Side-chain substitutions in an antibody Fv directed at a nucleotidyl transferase domain

The target is a polymerase nucleotidyl transferase domain-containing protein, with the sequence: MITQKQINEVVEVIVSKFKPEKIILFGSYASGTPTEESDLDLLVIKDSDVPSRLQNREVRKVTSGLKIPIDVIVKTKNDFEKYKDIVGTIIYPANKFGRVVYESR

The starting Fv, its heavy (H:) and light (L:) chains each numbered sequentially, is: VH: QVQLVQSGAEVKKPGASVKVSCKASGYPFILSVMHWVRQAPGQGLEWMGRINIYKDRTKYAPRLQDRVTMTRDTSTSTVYMELSSLRSEDTAVYYCARFSMLPNDDYWGQGTTVTVSS VL: DVVMTQSPLSLPVTLGQPASISCKSSQSLEDDIWNNMLHWFQQRPGQSPRRLIYKGSERDSGVPDRFSGSGSGTDFTLKISRVEAEDVGVYYCMQLKYSPTTFGQGTRLEIK

Structure prediction before any mutation:
């Protein structure tokens, strides 16, 4: 099982290296259904012109040394604001039922 | 008003398969985990497995893993449990359920009676 | 598999009197984030199960305050301070920390 200390370490690494606007914990660790096989599911919101696919790759590289099973999705601030109240993407349920674990000003 | 509505009762012969559906409404289906639990007549509750809807990832009870398959259809918010090679001891009420470590997160379907008789 | 052992398996109780149900797990259910990964369920005759207590000691909304859960690690207790007629049914503990998820055998509560 992933611990709170490990969650804090992942968040701190992403914040320091990537400087996102917001990180939302979703999936089994937010919904209270974690198992030994569960990944740490994070939605990372970054205001950037860089395509989300490339940002996903960078965040995975940054966190790979932590030996924690992490599933990261990066979305732009514009996509988050556009879809956060619209059913159809992972953004909606992450926004409504996820837990904000980091937010910048 | 979360609801889990299951398909109707089934009567099967030994060796057949059964597929029970569970349609969810009133909550964010894609981020949930659905459990299946059965109860033979006069017996306790037996966990059969779970499906993580977002990951499409299953975990089955070891006693059943060779015979059970759980799937989902996100377009209809429906989970399916299929049990093959039925035996008389598979006669039970089958429940889909959502429960977690969170407060007030406890929802059960009405149950589906499956009778296996020769 | 984690074995969940309930006692007693049959519990006749006089209306208005307290009742106590024990649940012991073969492994510790303590977790850093989730505290005790154990729930208590009530199943009334002919009905689906209903959760009463989550995380060993927390009561869901709408569950009467005469129900309480206590314990930690491997030893857990469900108490009913004053049994009412509507409390008739079977009570199960369940652990969610280890796969497979496992239930206790059930405790049948009856009014004598």
């Amino acid at each position: 099982m992933i611990t709170q200390k490990q969650i804090n370490e992942v968040v701190e690494v992403i914040v320091s290296k990537f400087k996102p606007e917001k990180i939302i914990l979703f999936g089994s660790y937010a919904s209270g259904t974690p198992t030994e096989e569960s990944d740490l599911d994070l939605l990372v919101i970054k205001d950037s012109d860089v395509p989300s696919r490339l940002q996903n790759r960078e965040v995975r590289k940054v966190t790979s040394g932590l030996k924690i099973p992490i599933d990261v999705i990066v979305k732009t601030k514009n996509d988050f604001e556009k879809y956060k109240d619209i059913v159809g993407t992972i953004i909606y349920p992450a926004n409504k039922f996820g837990r904000v674990v980091y937010e910048s000003r | 008003q979360v609801q889990l509505v299951q398909s109707g009762a089934e009567v099967k012969k030994p060796g057949a398969s059964v597929k029970v559906s569970c349609k969810a409404s009133g909550y964010p289906f894609i981020l949930s985990v659905m459990h299946w639990v059965r109860q033979a007549p006069g017996q306790g509750l037996e966990w059969m497995g779970r499906i993580n809807i977002y990951k499409d990832r299953t975990k089955y009870a070891p006693r059943l893993q060779d015979r059970v398959t759980m799937t989902r259809d996100t377009s209809t918010s429906t989970v399916y449990m299929e049990l093959s090679s039925l035996r008389s001891e598979d006669t039970a009420v089958y429940y889909c359920a959502r429960f977690s470590m969170l407060p007030n997160d406890d929802y059960w379907g009405q149950g589906t009676t499956v009778t296996v008789s020769s | 598999d984690v074995v969940m052992t309930q006692s007693p398996l049959s519990l006749p109780v006089t209306l208005g009197q307290p009742a106590s149900i024990s649940c012991k797990s073969s492994q510790s259910l303590e977790d850093d984030i989730w505290n005790n990964m154990l729930h208590w369920f009530q199943q009334r005759p002919g009905q689906s199960p209903r959760r009463l207590i989550y995380k060993g000691s927390e009561r869901d909304s709408g569950v009467p305050d005469r129900f309480s859960g206590s314990g930690s690690g491997t030893d857990f207790t469900l108490k009913i301070s004053r049994v009412e007629a509507e409390d008739v049914g079977v009570y199960y503990c369940m652990q969610l920390k280890y796969s497979p998820t496992t239930f206790g055998q059930g405790t049948r509560l009856e009014i004598k």

All structures, and all judgements of whether a mutation strengthens, weakens or preserves binding, are computed rather than measured.

The binder is first altered by H:V33L, at a CDR-H1 valine that rests against the target's Thr33. Its predicted grip on the target is thereby tightened, and the mutant becomes the parent sequence. Leucine keeps the Thr33 contact, while the backbone of L:Ser99 gains a hydrogen bond to the target's Glu36. The larger side chain may therefore act by adjusting how the Fv sits.

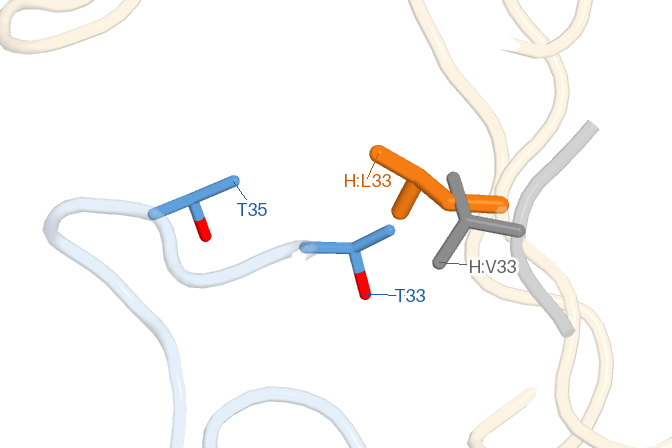
H:V33L is shown with the old side chain in gray, the new one in orange, and target residues Thr33 and Thr35 in blue. In every panel, a dashed line is a polar contact in that particular model; the text goes by what most predictions agree on, which may be fewer bonds.

L:D32N replaces a CDR-L1 aspartate that lies against the target's Thr3 and hydrogen-bonds to the backbone of Gln4. The mutant is modelled as a severely compromised binder, with no reliable bound arrangement. Asparagine has nearly the same shape but no charge, which suggests that the carboxylate, a stronger hydrogen-bond acceptor, is what matters.

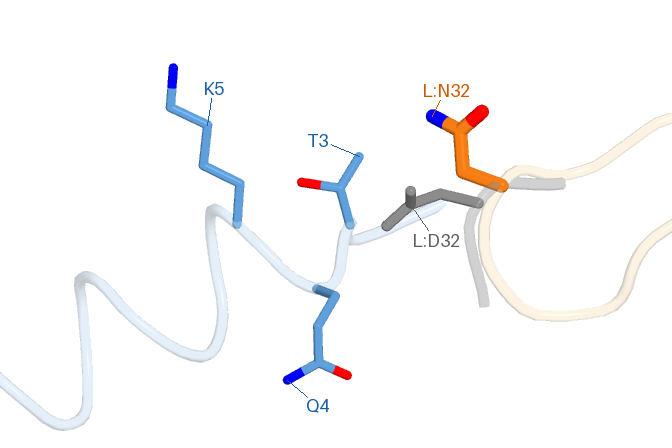
L:D32N is shown beside target residues Thr3, Gln4 and Lys5.

H:L31F changes a CDR-H1 leucine that, in the parent sequence, contacts the target's Pro93. It is predicted to enhance affinity and is carried forward. The ring reaches Phe26, Gly27 and Ile90 as well as Pro93, and probably covers this largely hydrophobic patch more fully. Elsewhere, H:Asn52 gains a hydrogen bond to the target's Ser28, and H:Arg57 settles against Glu37.

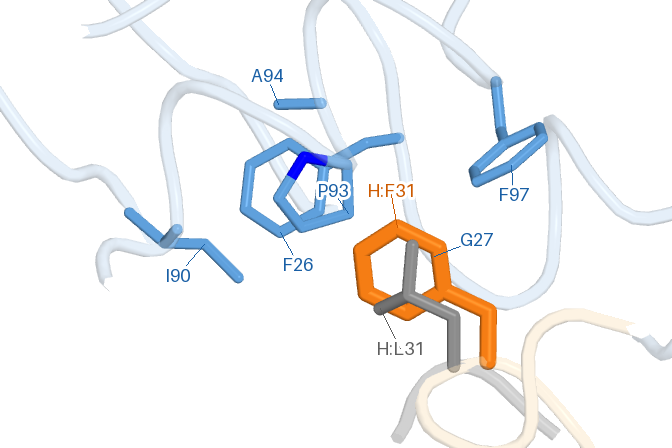
H:L31F is shown among target residues Phe26, Gly27, Ile90, Pro93, Ala94 and Phe97.

L:W34F exchanges the CDR-L1 tryptophan lying across the target's Tyr29, Gly32 and Pro34. The computed verdict is weaker binding. Phenylalanine touches the same residues, so the contacts do not explain the loss, although its smaller ring may bury less surface.

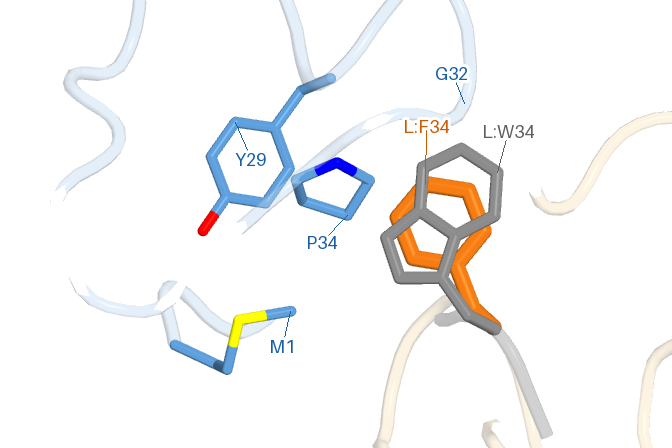
L:W34F is shown with target residues Met1, Tyr29, Gly32 and Pro34.

L:K97N removes a CDR-L3 lysine that only grazes the target's Met1 and Glu36. For predicted binding, the mutation is strongly detrimental, and the complex can no longer be modelled with confidence. Such marginal contacts cannot account for this. The lysine may support its loop or offer favorable charge near an acidic surface.

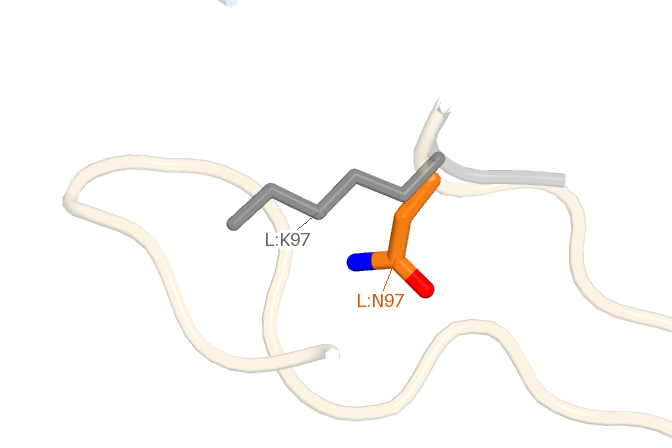
L:K97N is laid onto the parent's pose, with no target residue near enough to be drawn.

L:S99T alters the CDR-L3 serine that hydrogen-bonds to the target's Glu36 through both backbone and side chain. The modelled grip stays about as it was, and the parent sequence retains serine. Threonine preserves these bonds, and H:Lys59 comes to lie against the target's Glu37. With the hydroxyl still present, an added methyl group seems to matter little.

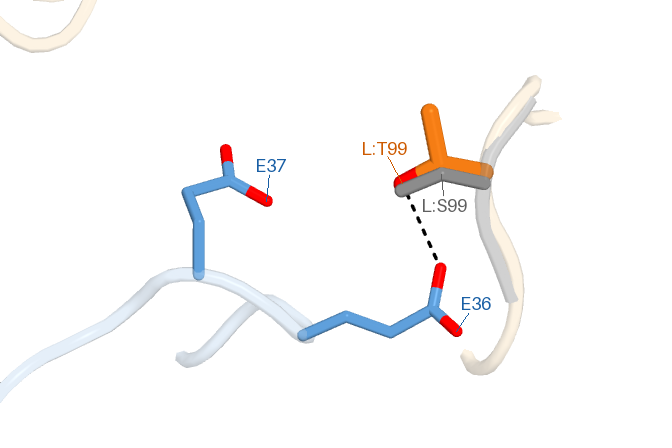
L:S99T is shown beside target residues Glu36 and Glu37.

H:L33Q/L:S99K replaces both the leucine on the target's Thr33 and the serine bonded to Glu36. This mutant behaves in the prediction as a far poorer binder and has no dependable placement on the target. Glutamine makes a nonpolar contact polar, and lysine puts a long charged chain in place of a small hydroxyl. Either could be responsible.

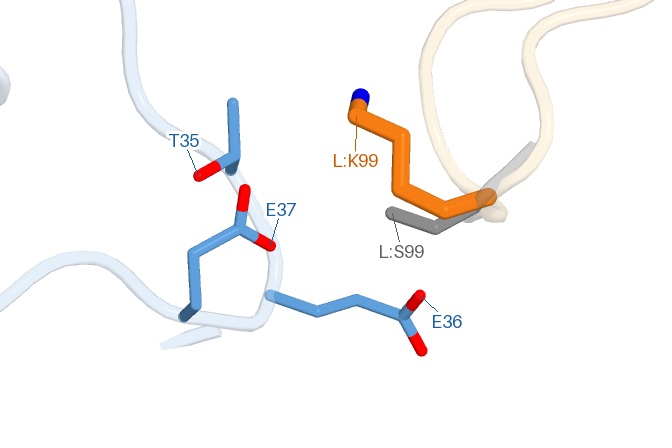
L:S99K is laid onto the parent's pose near target residues Thr35, Glu36 and Glu37.

L:L96F enlarges a CDR-L3 leucine that just brushes the target's Pro34. Compared with the parent sequence, it is predicted to reduce affinity. The phenylalanine does reach the target's Thr33, so an added contact is no guarantee of improvement. Its bulk may be awkward to house among the neighboring loops.

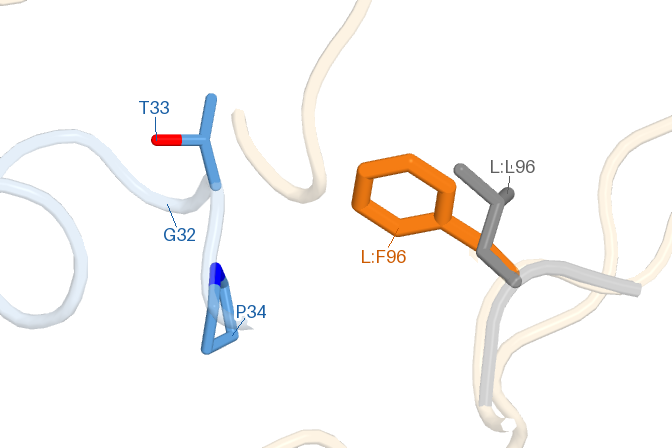
L:L96F is shown with target residues Gly32, Thr33 and Pro34.

L:W34S/L:S99T changes the tryptophan covering the target's Tyr29, Gly32 and Pro34, together with the serine bonded to Glu36. The computed call is much worse, and no trustworthy complex emerges. Because L:S99T alone is neutral, loss of the large aromatic side chain is the likely cause.

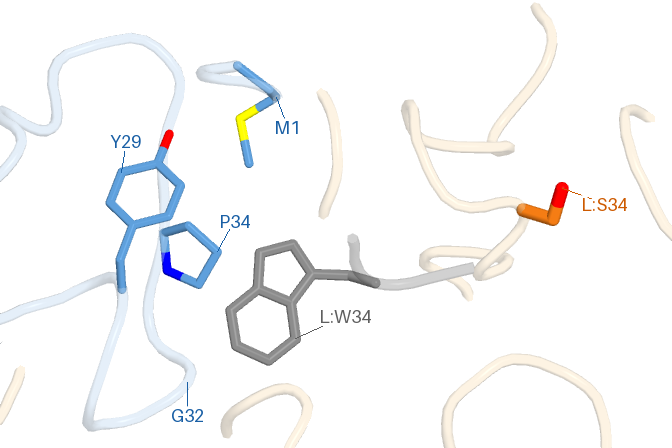
L:W34S is laid onto the parent's pose with target residues Met1, Tyr29, Gly32 and Pro34.

L:D32H substitutes the aspartate that engages the target's Thr3 and the backbone of Gln4. The mutation is expected to be highly detrimental to binding. Histidine still touches Thr3, but the hydrogen bond disappears, and both L:Ile33 and L:Trp34 lose the target's Tyr29. Taken with L:D32N, this suggests that the aspartate anchors CDR-L1 in a way neither replacement can.

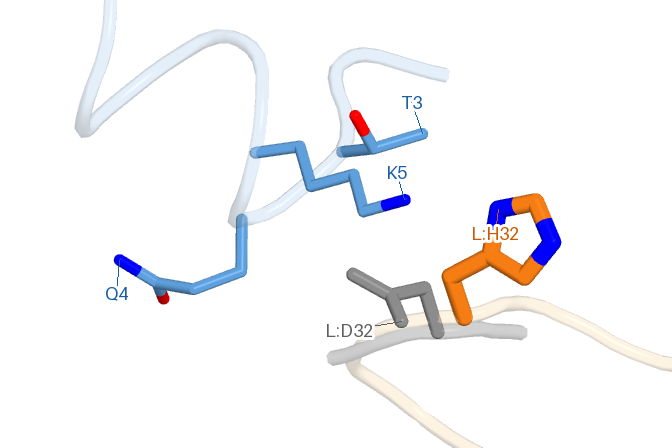
L:D32H is shown beside target residues Thr3, Gln4 and Lys5.

The binder is next altered by H:R57Y/L:W34I. The CDR-H2 arginine forms a salt bridge with the target's Asp39 and lies against Glu37, bonding to its backbone, while the tryptophan covers Tyr29, Gly32 and Pro34. The predicted grip is greatly loosened, leaving the bound geometry uncertain. Other replacements of L:Trp34 also fare badly, but the lost salt bridge may contribute, and the effects cannot be separated.

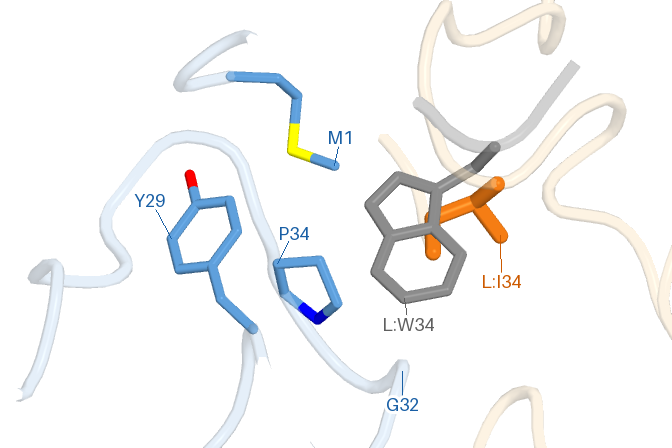
L:W34I is shown with target residues Met1, Tyr29, Gly32 and Pro34.

H:L33V/H:N52D returns the leucine on the target's Thr33 to valine and replaces the CDR-H2 asparagine bonded to Ser28. The mutant is modelled as an improved binder and becomes the parent sequence. Valine contacts the target's Thr33 and Thr35, and its backbone bonds to Thr33, whereas the aspartate scarcely reaches Ser28. H:Tyr54 and H:Lys59 gain contact with the target's Asp41 and Glu37, respectively, and H:Arg98 bonds to the backbone of Ser31. In exchange, H:Arg57 loses its packing against Glu37, as do H:Ser100 and H:Met101 against Gly32. The benefit seems to come from a resettling of the interface and cannot be assigned to either mutation alone.

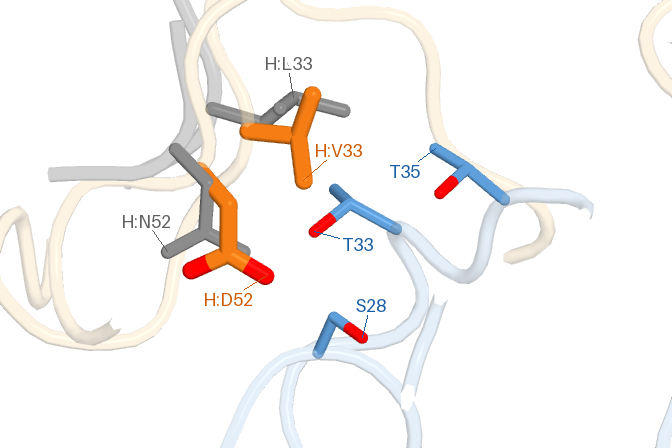
H:L33V/H:N52D is shown with target residues Ser28, Thr33 and Thr35.

L:I33Y replaces a CDR-L1 isoleucine seated on the target's Thr3 and Gln4. It is predicted to lower affinity relative to the parent sequence. Tyrosine keeps Gln4 but loses Thr3, perhaps because a long, flat ring fits here less closely than a compact branched chain.

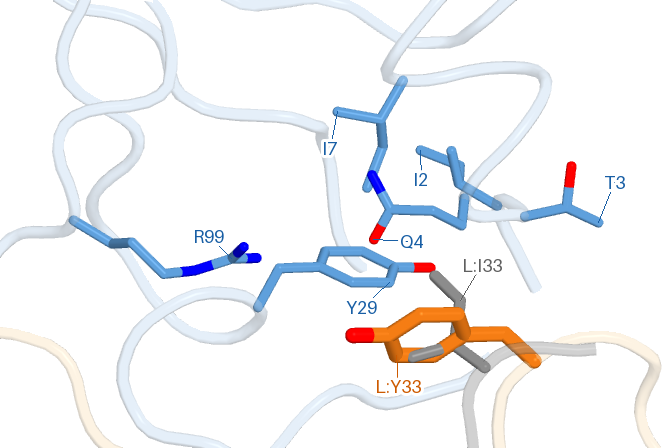
L:I33Y is shown with target residues including Thr3, Gln4, Ile7 and Tyr29.

H:R50K/H:D52F changes two CDR-H2 residues, an arginine that contacts the target's Thr35 and forms a salt bridge with Glu37, and the aspartate at the edge of Ser28. The computed verdict is far weaker binding, without a credible bound structure. Lysine conserves the charge, which makes the bulky phenylalanine the more obvious suspect, though neither mutation is tested alone.

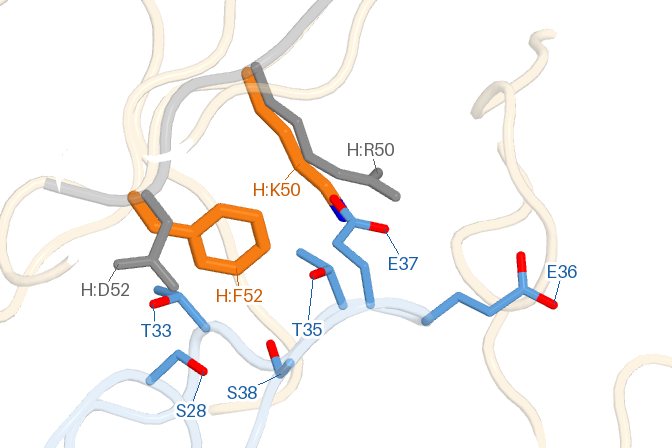
H:R50K/H:D52F is laid onto the parent's pose near target residues including Ser28, Thr35 and Glu37.

H:V33D/H:S100Q alters the valine on the target's Thr33 and Thr35 and a CDR-H3 serine bonded to the backbone of Gly32. For predicted binding, the pair is very damaging, and the Fv cannot be placed reliably. Burying a charge against the threonines could be costly, as could crowding the target's backbone with glutamine.

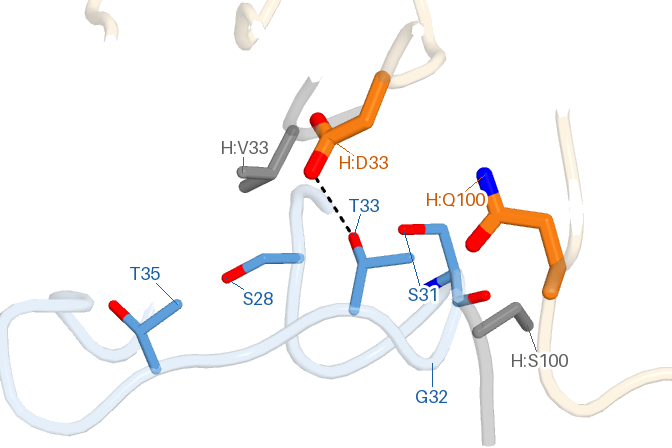
H:V33D/H:S100Q is shown with target residues Ser28, Ser31, Gly32, Thr33 and Thr35.

H:R50L removes the arginine that touches the target's Thr35 and pairs with Glu37. The expected grip is essentially unchanged, and the mutation is not carried forward. Leucine keeps the Thr35 contact without the salt bridge. H:Arg57 regains its packing against Glu37, while H:Val33 loses its packing against the target's Thr33 and L:Ser99 a hydrogen bond to Glu36. The charge thus appears dispensable, possibly because other basic residues already attend to Glu37.

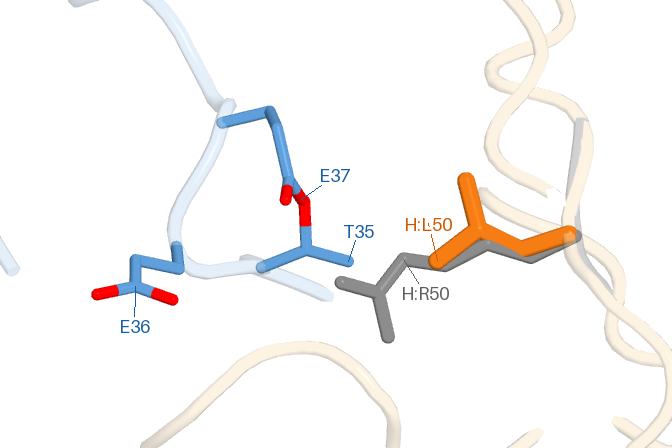
H:R50L is shown beside target residues Thr35, Glu36 and Glu37.

L:S99M replaces the serine that now hydrogen-bonds to both Glu36 and Glu37 of the target. The mutant is modelled as a much weaker binder. Methionine lies against Thr35 and makes none of these bonds. H:Ile30 gains contact with the target's Pro93 and H:Arg50 with Thr33, but H:Phe31 loses Gly27 and its backbone bond to Ser31, and H:Val33 its backbone bond to Thr33. Since threonine is tolerated, the site probably needs a small hydroxyl-bearing residue.

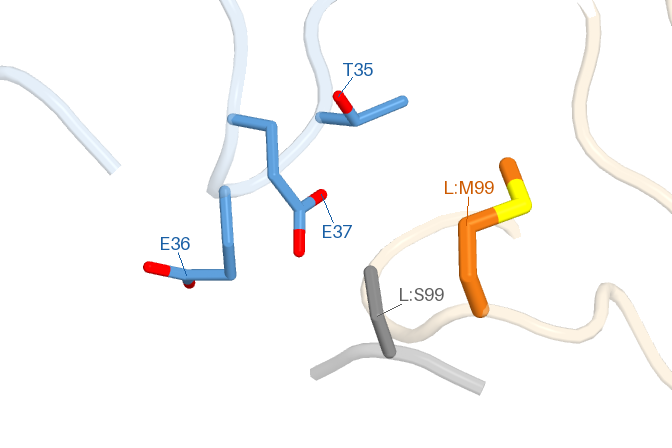
L:S99M is shown beside target residues Thr35, Glu36 and Glu37.

H:M101L changes a CDR-H3 methionine that rests on the target's Pro34 and bonds, backbone to backbone, with Gly32. It is predicted to preserve affinity, and the parent sequence is kept. Leucine reproduces both interactions, presumably because the bond needs no particular side chain and either nonpolar residue can cover the proline.

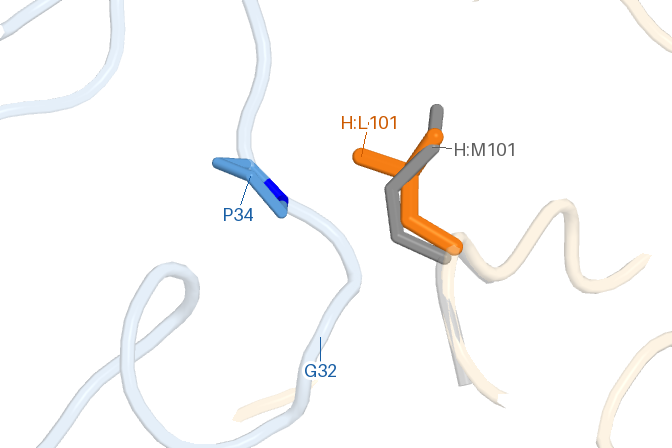
H:M101L is shown with target residues Gly32 and Pro34.

The best design overall is the one reached with H:L33V/H:N52D. Because H:Val33 is restored, it differs from the start only by H:L31F/H:N52D, yet it is predicted to bind far better, through a confidently modelled interface. Its sequence is: VH: QVQLVQSGAEVKKPGASVKVSCKASGYPFIFSVMHWVRQAPGQGLEWMGRIDIYKDRTKYAPRLQDRVTMTRDTSTSTVYMELSSLRSEDTAVYYCARFSMLPNDDYWGQGTTVTVSS VL: DVVMTQSPLSLPVTLGQPASISCKSSQSLEDDIWNNMLHWFQQRPGQSPRRLIYKGSERDSGVPDRFSGSGSGTDFTLKISRVEAEDVGVYYCMQLKYSPTTFGQGTRLEIK

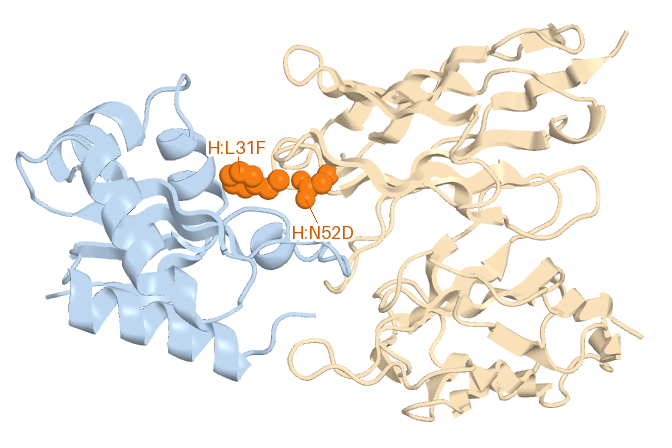
The whole final complex is shown with the target in pale blue, the binder in pale orange, and the side chains that differ from the start as orange spheres.

Against this target, the predictions favor an aromatic residue, H:Phe31, on the hydrophobic patch formed by Phe26, Gly27, Ile90, Pro93, Ala94 and Phe97, with H:Pro28 and H:Tyr54 at its edges. The target's stretch from Ser31 to Thr35 is held by backbone hydrogen bonds and by nonpolar side chains: H:Val33, H:Met101 (where leucine serves equally) and the large ring of L:Trp34. H:Asp52 is favored in combination with H:Val33, although its own contribution is unresolved. Near the target's N-terminus, the preferred residues are the charged acceptor L:Asp32 and the compact L:Ile33.

The target's acidic surface is met by a small hydroxyl at L:Ser99, facing Glu36 and Glu37, and by basic CDR-H2 residues. H:Lys55 pairs with Asp39, Asp41 and Asp71, and H:Arg57 with Asp39, though neither is tested in isolation, whereas the charge of H:Arg50 can be spared. The predictions argue against shrinking L:Trp34, replacing L:Asp32 or the seemingly peripheral L:Lys97, putting a long side chain in place of L:Ser99, and introducing aromatic rings at L:Ile33 or L:Leu96.